The target is a HIT domain-containing protein from Eubacteriales.

Target sequence: MEDIKGCYYCDQDKGFRSLLFKICDLKASSVFLCKDQTLAGRCTIMFRDHYSELFEIPKAERDEYMDDVCALAWTIKDLFGADKINYAIYGDEVTHVHYTLCPKYKGRLGWGGPFVLFPEEKDKITLTDEQYRERMELIRKAVMKKRGIGL

Starting binder: MTEAERELVEGFALQAQVLEEHAGSPDFDDRRAKTKAHNASKAESFSPEFREKFLPIVDERLDEIRAAR

Predicted starting complex, target first:
């Protein structure tokens, strides 16, 4: 799949990517920690190649991507002790296929509805550089182990 | 400590950090109880000696976070 100009992921566009820290590559995807940690463990997982829609991805690659997505979801649910994971693709502006995986916690922001995509400043939690690094390393080790990568 | 034990202890620290971030939440006590249960569950596959050594320390830290609210 060729790079597409104007794709925030393919061009490494500073807008969308400035909200993310890269954790690792899995078999069909790249995994990112969101800078917004209001709901602890929030991640983005981007399919390796540029397709605009899930149904455009060849089945074998789409199946591999879903295995990556499931491994990440399981990893962050387990590490962060989440009650549920929300899975969403919002591809209106960033068309490169990606899931946002958002851990949800009973009694906390957004429980019972869709996760809050852009929390208000009064609710927003961001971390120190060391805290980001620690979360990224824990996620990297656990998700790669679950996918059998880098043993 | 083994690699697996070290990773578990690092996970305990993450859980304490997440709990501390929500010290002002009305659901704090419920979250603390869930955190204790989660940590105990994660430790189930480890030796009794490891669990007896580390779970009380971790639970005490969670109780300290409550007391500091």
């Amino acid at each position: 799949m060729e790079d597409i100009k104007g794709c925030y992921y393919c061009d490494q566009d500073k807008g969308f990517r400035s909200l993310l820290f890269k954790i690792c590559d899995l078999k069909a995807s790249s995994v990112f920690l969101c800078k917004d940690q209001t709901l602890a463990g929030r991640c983005t997982i981007m399919f390796r190649d540029h397709y605009s829609e899930l149904f455009e991805i060849p089945k074998a690659e789409r199946d591999e991507y879903m295995d990556d997505v499931c491994a990440l979801a399981w990893t962050i649910k387990d590490l962060f002790g989440a009650d549920k994971i929300n899975y969403a693709i919002y591809g209106d502006e960033v068309t490169h296929v990606h899931y946002t995986l958002c851990p949800k916690y009973k009694g906390r922001l957004g429980w019972g509805g869709p996760f809050v995509l852009f929390p208000e400043e009064k609710d927003k939690i961001t971390l120190t550089d060391e805290q980001y690094r620690e979360r990224m390393e824990l996620i990297r080790k656990a998700v790669m182990k679950k996918r059998g990568i880098g043993l | 400590m083994t690699e697996a034990e070290r990773e578990l202890v690092e996970g305990f620290a993450l859980q304490a950090q997440v709990l501390e971030e929500h010290a002002g939440s009305p659901d704090f006590d419920d979250r603390r109880a869930k955190t204790k249960a989660h940590n105990a569950s994660k430790a189930e596959s480890f030796s009794p000696e490891f669990r007896e050594k580390f779970l009380p320390i971790v639970d005490e830290r969670l109780d300290e976070i409550r007391a500091a609210r």

All structures and binding effects were computed, not measured.

## Trial 1: G11A, R31F, H38Y

Following G11A, R31F and H38Y, the complex showed improved predicted binding. The starting binder had no reliable placement on the target. Now Phe31, in its second helix, lay against target Arg108, while Tyr38 hydrogen-bonded to the backbone of target Asp78 and touched Gly81. Ala11, in helix 1, made no lasting contact. Removing an arginine near Arg108 may have relieved repulsion, though no change was tested alone. This design became the baseline.

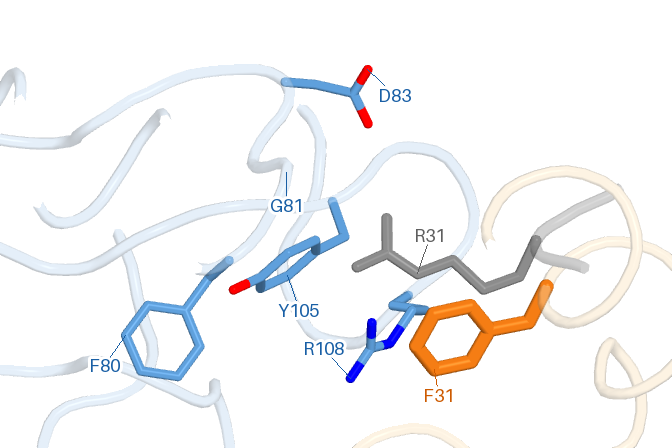
R31F near target Tyr105 and Arg108, with the old side chain gray, the new one orange and target residues blue. Only one of the repeated predictions is pictured each time, with dashes for its possible hydrogen bonds; the text goes by what most predictions agree on, which may be fewer bonds.

## Trial 2: S25K, D30S

The thing to know about S25K with D30S is that the pair strengthened the predicted interaction. In the binder's loop, Ser25 had lacked a stable partner, whereas the longer lysine reached target Ile125, plausibly through its methylene groups. Position 30 stayed unengaged. Elsewhere, binder Glu3 gained a salt bridge to target Lys145 and binder Asp27 met target Arg108, while binder Lys42 lost its bridge to target Asp78. Both changes were kept.

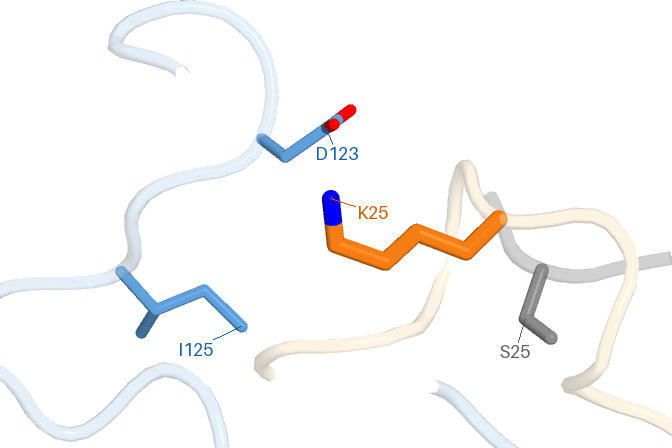
S25K beside target Asp123 and Ile125.

## Trial 3: E10W, K25N, D27I

What E10W, K25N and D27I did, basically, was reduce predicted binding sharply. The binder could no longer be placed reliably. Its Glu10 and Asp27 had formed salt bridges with target Lys141 and Arg108, respectively, and its Lys25 had rested on target Ile125. Losing the acids opposite those basic residues was one likely cost. The baseline stood.

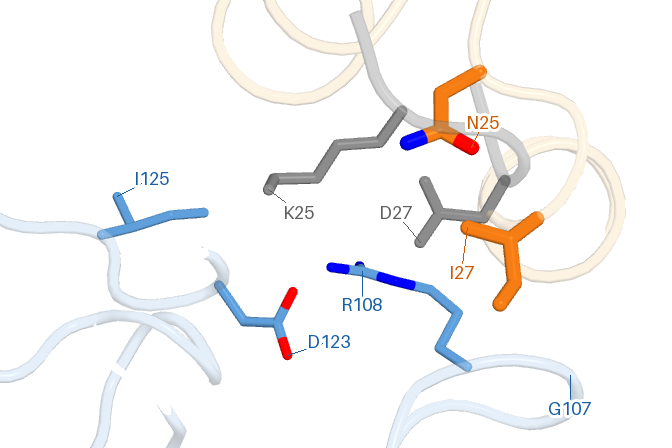
D27I and K25N overlaid on the earlier pose, near target Arg108, Asp123 and Ile125.

## Trial 4: K34H

K34H was computed to be favorable for binding. In helix 2, Lys34 had formed a salt bridge with target Asp83; histidine instead hydrogen-bonded to the backbone of target Gly81. Binder Glu21 and Phe31 gained packing against target Leu127 and Tyr105, respectively, although binder His22 lost contact with target Arg108. The shorter side chain may have let the helix seat better, outweighing the lost charge pair. His34 joined the baseline.

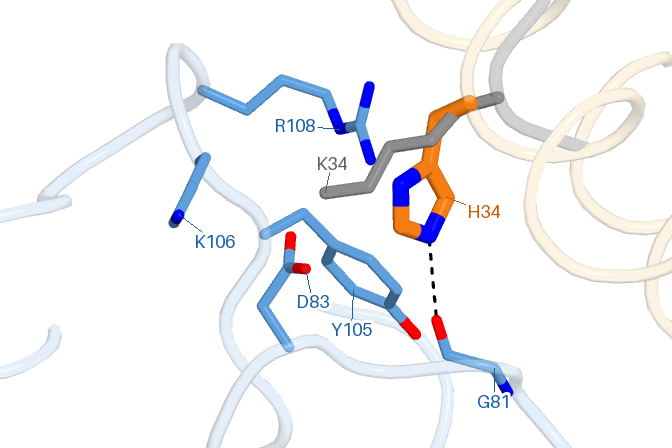
K34H among target Gly81, Asp83 and Tyr105.

## Trial 5: E10A, K36R, R51E, E60R

The binder with E10A, K36R, R51E and E60R was expected to bind far less avidly than the baseline. Ala10 could not keep the glutamate's salt bridge to target Lys141 and only grazed Leu138. The bridge from binder Glu3 to target Lys145 also disappeared, and new contacts elsewhere did not compensate. The other changes lay off the interface, making E10A the likeliest cause. None was kept.

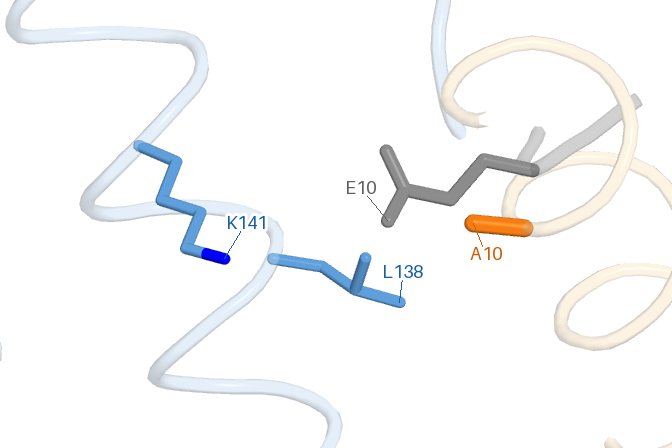
E10A opposite target Leu138 and Lys141.

## Trial 6: D27I, F31P

For the D27I, F31P variant, the predicted verdict was a severely impaired binder. No dependable binding mode remained. Binder Asp27 had leaned on target Arg108, and Phe31 on both that arginine and target Tyr105. Proline offers no aromatic surface and lacks a backbone NH, so it may also have distorted helix 2. The variant was dropped.

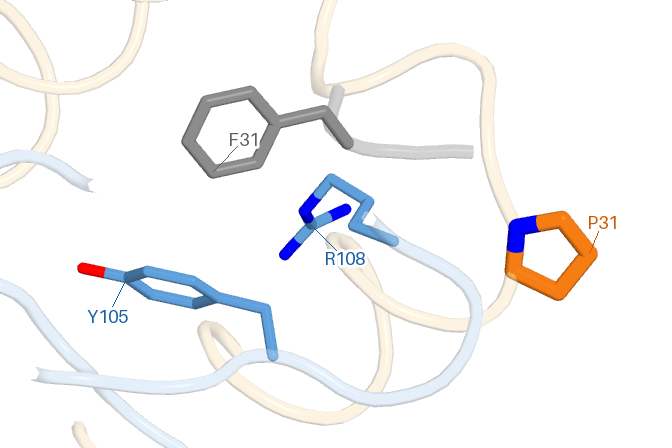
F31P overlaid on the earlier pose, beside target Tyr105 and Arg108.

## Trial 7: H22N, E60R, R66I

Following H22N, E60R and R66I, the complex showed impaired modelled binding. At the end of helix 1, residue 22 traded packing against target Ile125 for a hydrogen bond to Arg108. Binder positions 60 and 66, in helix 3, had no regular target partner before or after. The contacts did not clearly explain the loss, and the baseline stayed.

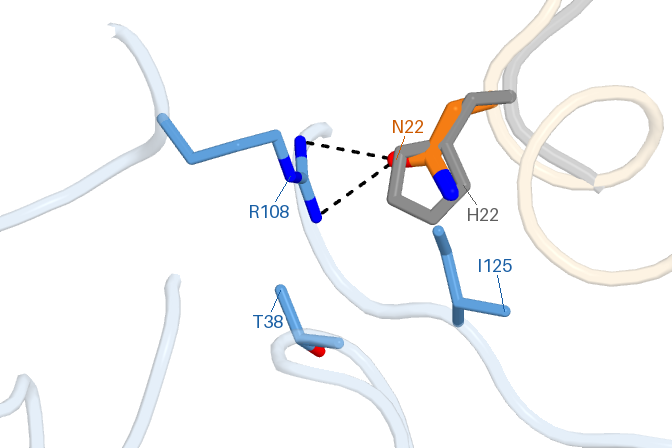
H22N with target Thr38, Arg108 and Ile125.

## Trial 8: A11S, S30D, S41E

The thing to know about A11S, S30D and S41E is that they left the predicted interaction about the same. Ser11 kept alanine's contact with target Leu79 and added hydrogen bonds to the backbone of Asp78 and Leu79. However, binder Gln15 lost its own bond to that backbone, so gains and losses may have cancelled. Binder residue 30 still only brushed target Arg108, and residue 41 stayed unengaged. The changes were not adopted.

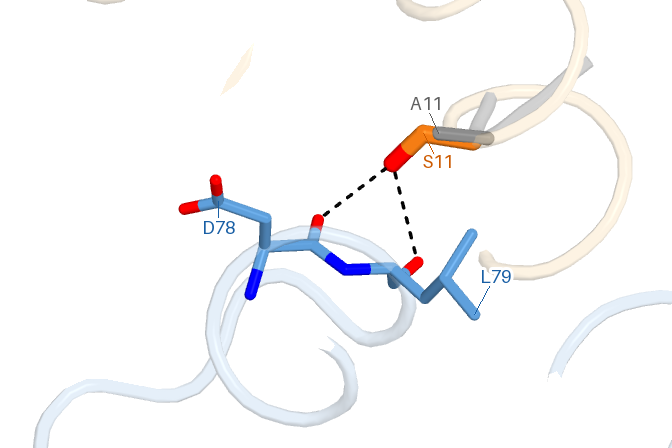
A11S next to target Asp78 and Leu79.

## Trial 9: A11S, F31R, Y38H

What A11S, F31R and Y38H did was cut predicted binding steeply. Arg31 lost phenylalanine's contact with target Tyr105 and put a positive charge beside target Arg108. His38 still touched target Gly81 but lacked tyrosine's bond to the Asp78 backbone. Ser11 made the backbone bonds tolerated in trial 8, so the helix 2 reversions were the likelier culprits. The baseline was retained.

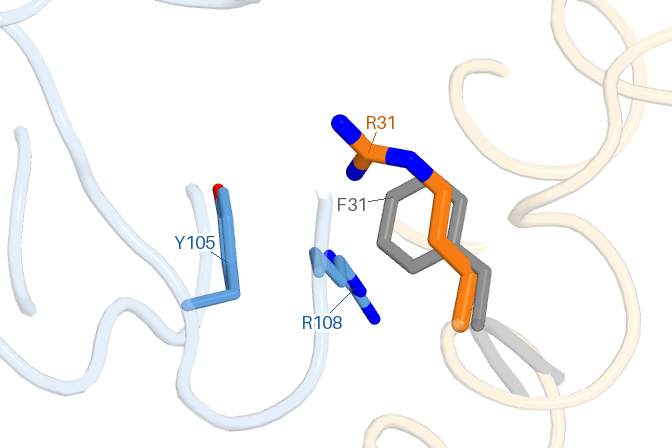
F31R facing target Tyr105 and Arg108.

## Trial 10: L14I, E21L, K42E

L14I, E21L and K42E together were computed to be strongly unfavorable. The variant found no convincing position and was discarded. Binder Leu14 had nestled among target Leu79, Phe80 and Leu138, where a β-branched isoleucine may fit poorly. E21L removed the acid that had paired with target Arg135, and K42E put a negative charge where lysine had skimmed target Asp78. Any of these could have contributed.

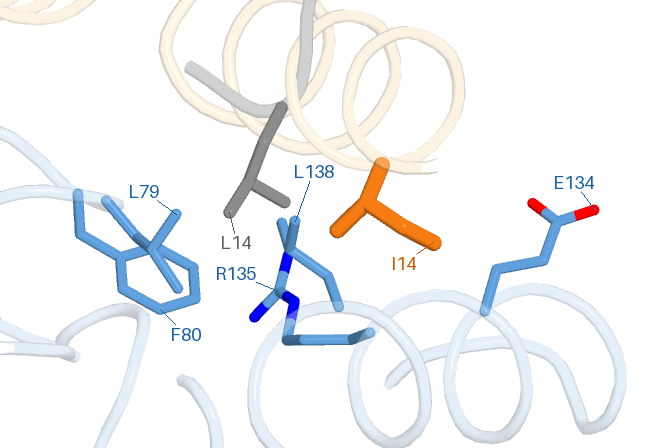
L14I among target Leu79, Phe80 and Leu138.

## Trial 11: E3I, E7N, Q15M

The binder with E3I, E7N and Q15M was expected to bind much less avidly than the baseline. Its placement became uncertain, and it was set aside. In helix 1, Glu3 and Glu7 had paired with target Lys145, while Gln15 had hydrogen-bonded to the backbone of target Leu79 and touched Phe80. The replacements lacked both the charges and the amide at position 15, which probably loosened this helix's hold.

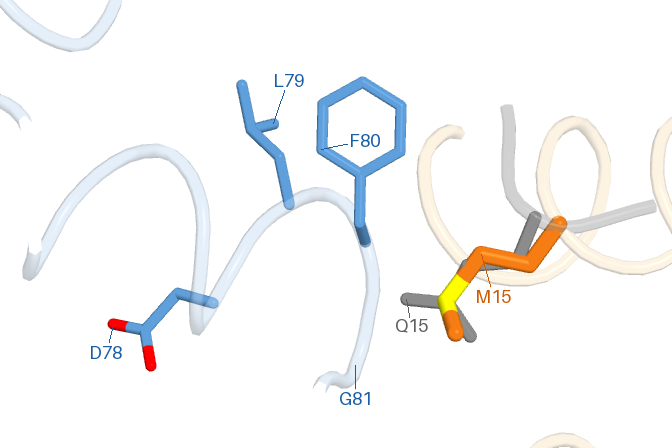
Q15M overlaid on the earlier pose, near target Leu79 and Phe80.

## Trial 12: E3Q, L14K, E21V, F31V

For the E3Q, L14K, E21V, F31V variant, the computed verdict was a greatly impaired binder. No credible complex emerged. Lys14 brought charge to a position facing hydrophobic target residues, the acids opposite target Lys145 and Arg135 were neutralized, and Val31 offered less surface than phenylalanine. Their separate costs could not be resolved, and none was carried forward.

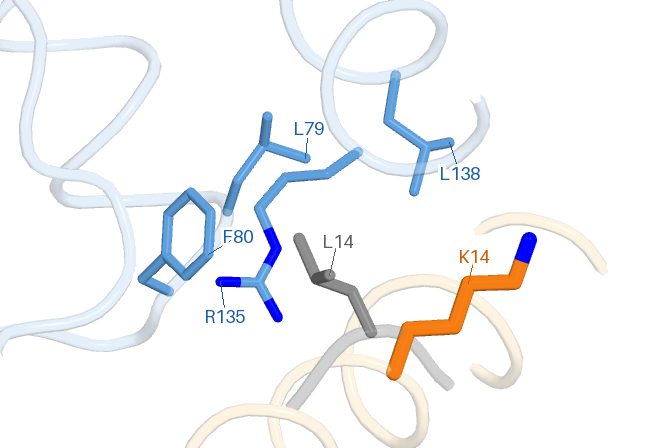
L14K overlaid on the earlier pose, among target Leu79, Phe80 and Leu138.

## Trial 13: E7D, Q15V

Following E7D and Q15V, the complex showed heavily impaired predicted binding. Asp7 kept the charge but lost the salt bridge to target Lys145, perhaps for lack of reach. Val15 still touched target Phe80 but could not hydrogen-bond to the Leu79 backbone, and valine also suits helices poorly. Binder Ala11 slipped off target Leu79, and regained contacts at binder His22 and Lys42 did not compensate. The baseline held.

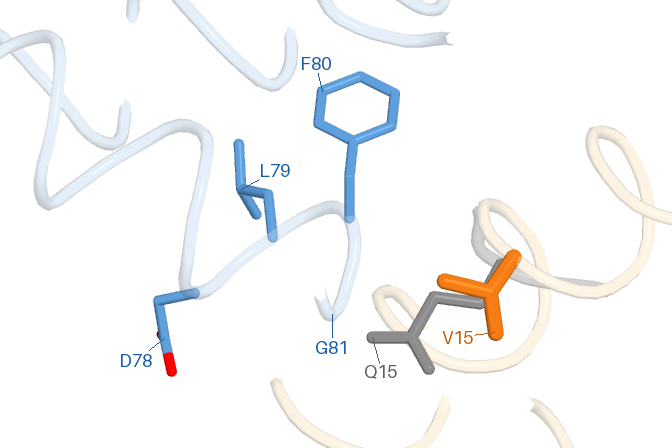
Q15V beside target Leu79 and Phe80.

## Trial 14: E7F, P56A, I65V

The thing to know about E7F, P56A and I65V is that they strengthened the modelled interaction. Phe7 gave up the bridge to target Lys145 but, unlike aspartate, replaced it with packing against target Asp78 and Leu79. Binder Lys25 gained a hydrogen bond to the backbone of target Asp123, while binder Tyr38 lost its bond to target Asp78. The helix 3 changes made no lasting contact, though removing proline may have steadied the fold. All three entered the baseline.

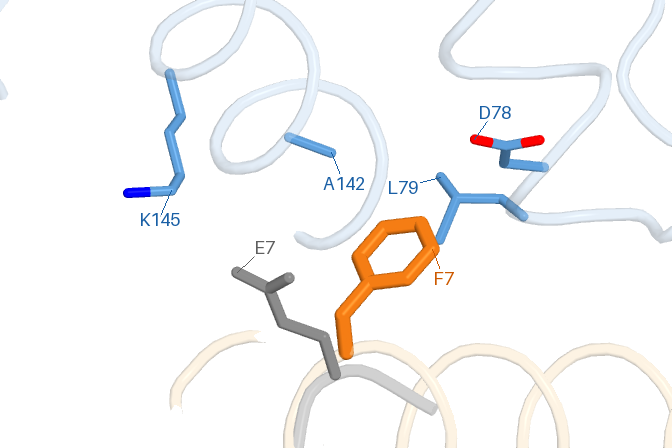
E7F with target Asp78, Leu79 and Lys145.

## Trial 15: Q17K, H22N, I57L, E64A

What Q17K, H22N, I57L and E64A did, basically, was boost predicted binding. Binder Gln17 had only grazed target Glu134, whereas lysine formed a salt bridge with it. Asn22 again exchanged target Ile125 for a hydrogen bond to Arg108, and binder positions 57 and 64 stayed off the interface. Since H22N had also appeared in an unfavorable variant, the new charge pair was the more plausible, though unproven, source of the gain. All four were kept.

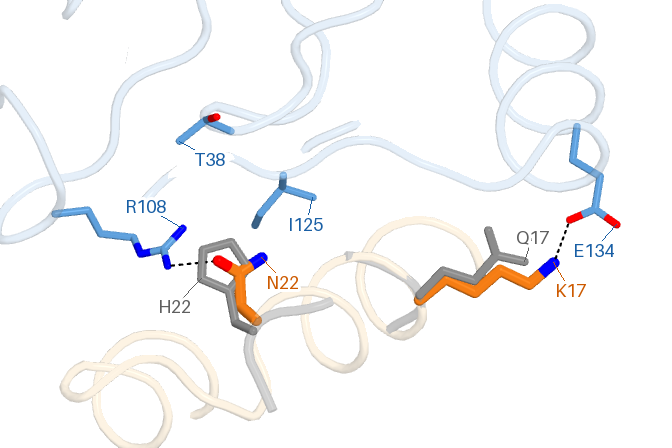
H22N and Q17K with target Arg108, Ile125 and Glu134.

## Trial 16: K17H, E21S, H34W

K17H, E21S and H34W were predicted to be highly unfavorable. The binder lost its defined placement. Its Lys17 and Glu21 had matched the opposite charges of target Glu134 and Arg135, which histidine and serine were unlikely to do. Tryptophan may also have been too bulky where His34 had met target Gly81 and Tyr105. The baseline was unchanged.

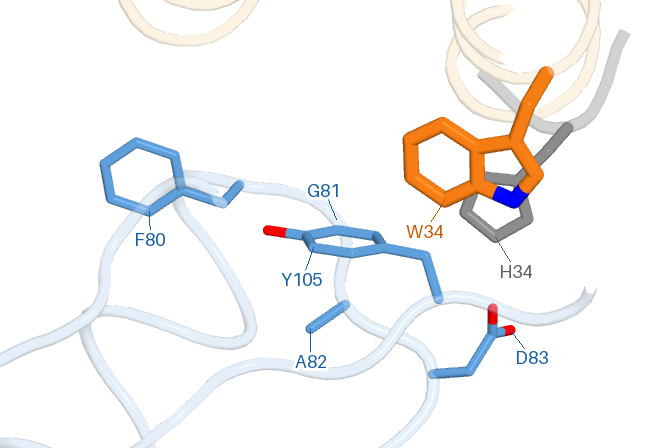
H34W near target Gly81, Asp83 and Tyr105.

## Trial 17: K25Q, D27Y, K42V

The binder with K25Q, D27Y and K42V was expected to bind far less avidly than the baseline. It could not be positioned reliably and was not kept. In the loop, Lys25 had held target Asp123 and Ile125, and Asp27 had formed a salt bridge with target Arg108. Binder Lys42 had hardly reached target Asp78, so the loop changes probably mattered more.

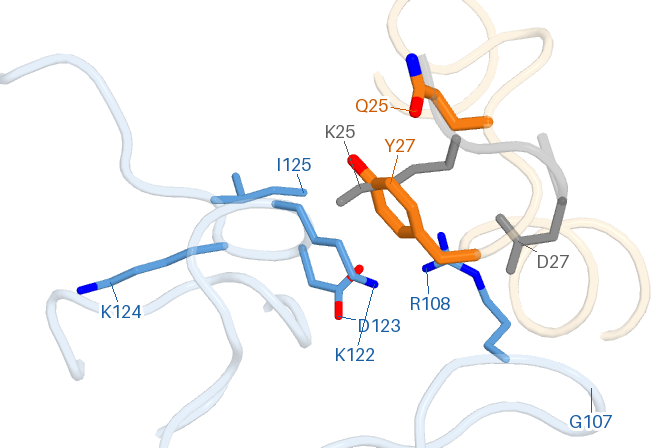
K25Q and D27Y overlaid on the earlier pose, near target Arg108, Asp123 and Ile125.

## What the predictions favor

The best design came from trial 15 and was predicted to bind far better than the start. It combined the changes from trials 1, 2, 4, 14 and 15.

Final binder: MTEAERFLVEAFALQAKVLEENAGKPDFDSFRAHTKAYNASKAESFSPEFREKFLALVDERLDAVRAAR

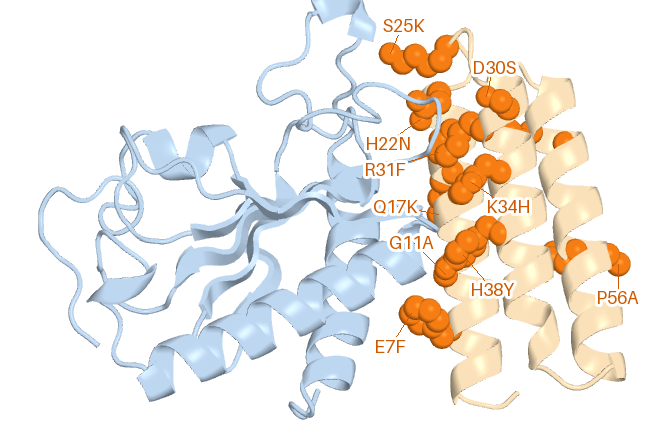
The final complex, with the target pale blue, the binder pale orange and side chains that differ from the start as orange spheres.

The predictions favored a hydrophobic face on helix 1, made of Phe7, Ala11, Leu14 and Val18, over the target's Leu79 and Phe80 patch, with binder Gln15 bonding to the adjacent backbone. Complementary charges flanked it: binder Glu3, Glu10, Lys17 and Glu21 faced target Lys145, Lys141, Glu134 and Arg135, respectively.

Around target Arg108, the favored binder offered a polar residue at 22, an acid at 27 and an aromatic ring at 31. Its long Lys25 reached target Asp123 and Ile125, and its His34 and Tyr38 met target Gly81.

The predictions argued against positive charge at binder positions 14 or 31, proline at 31, great bulk at 34, and removing salt bridges or backbone hydrogen bonds without a replacement contact. Most changes came in groups, so these preferences for individual positions remain inferences.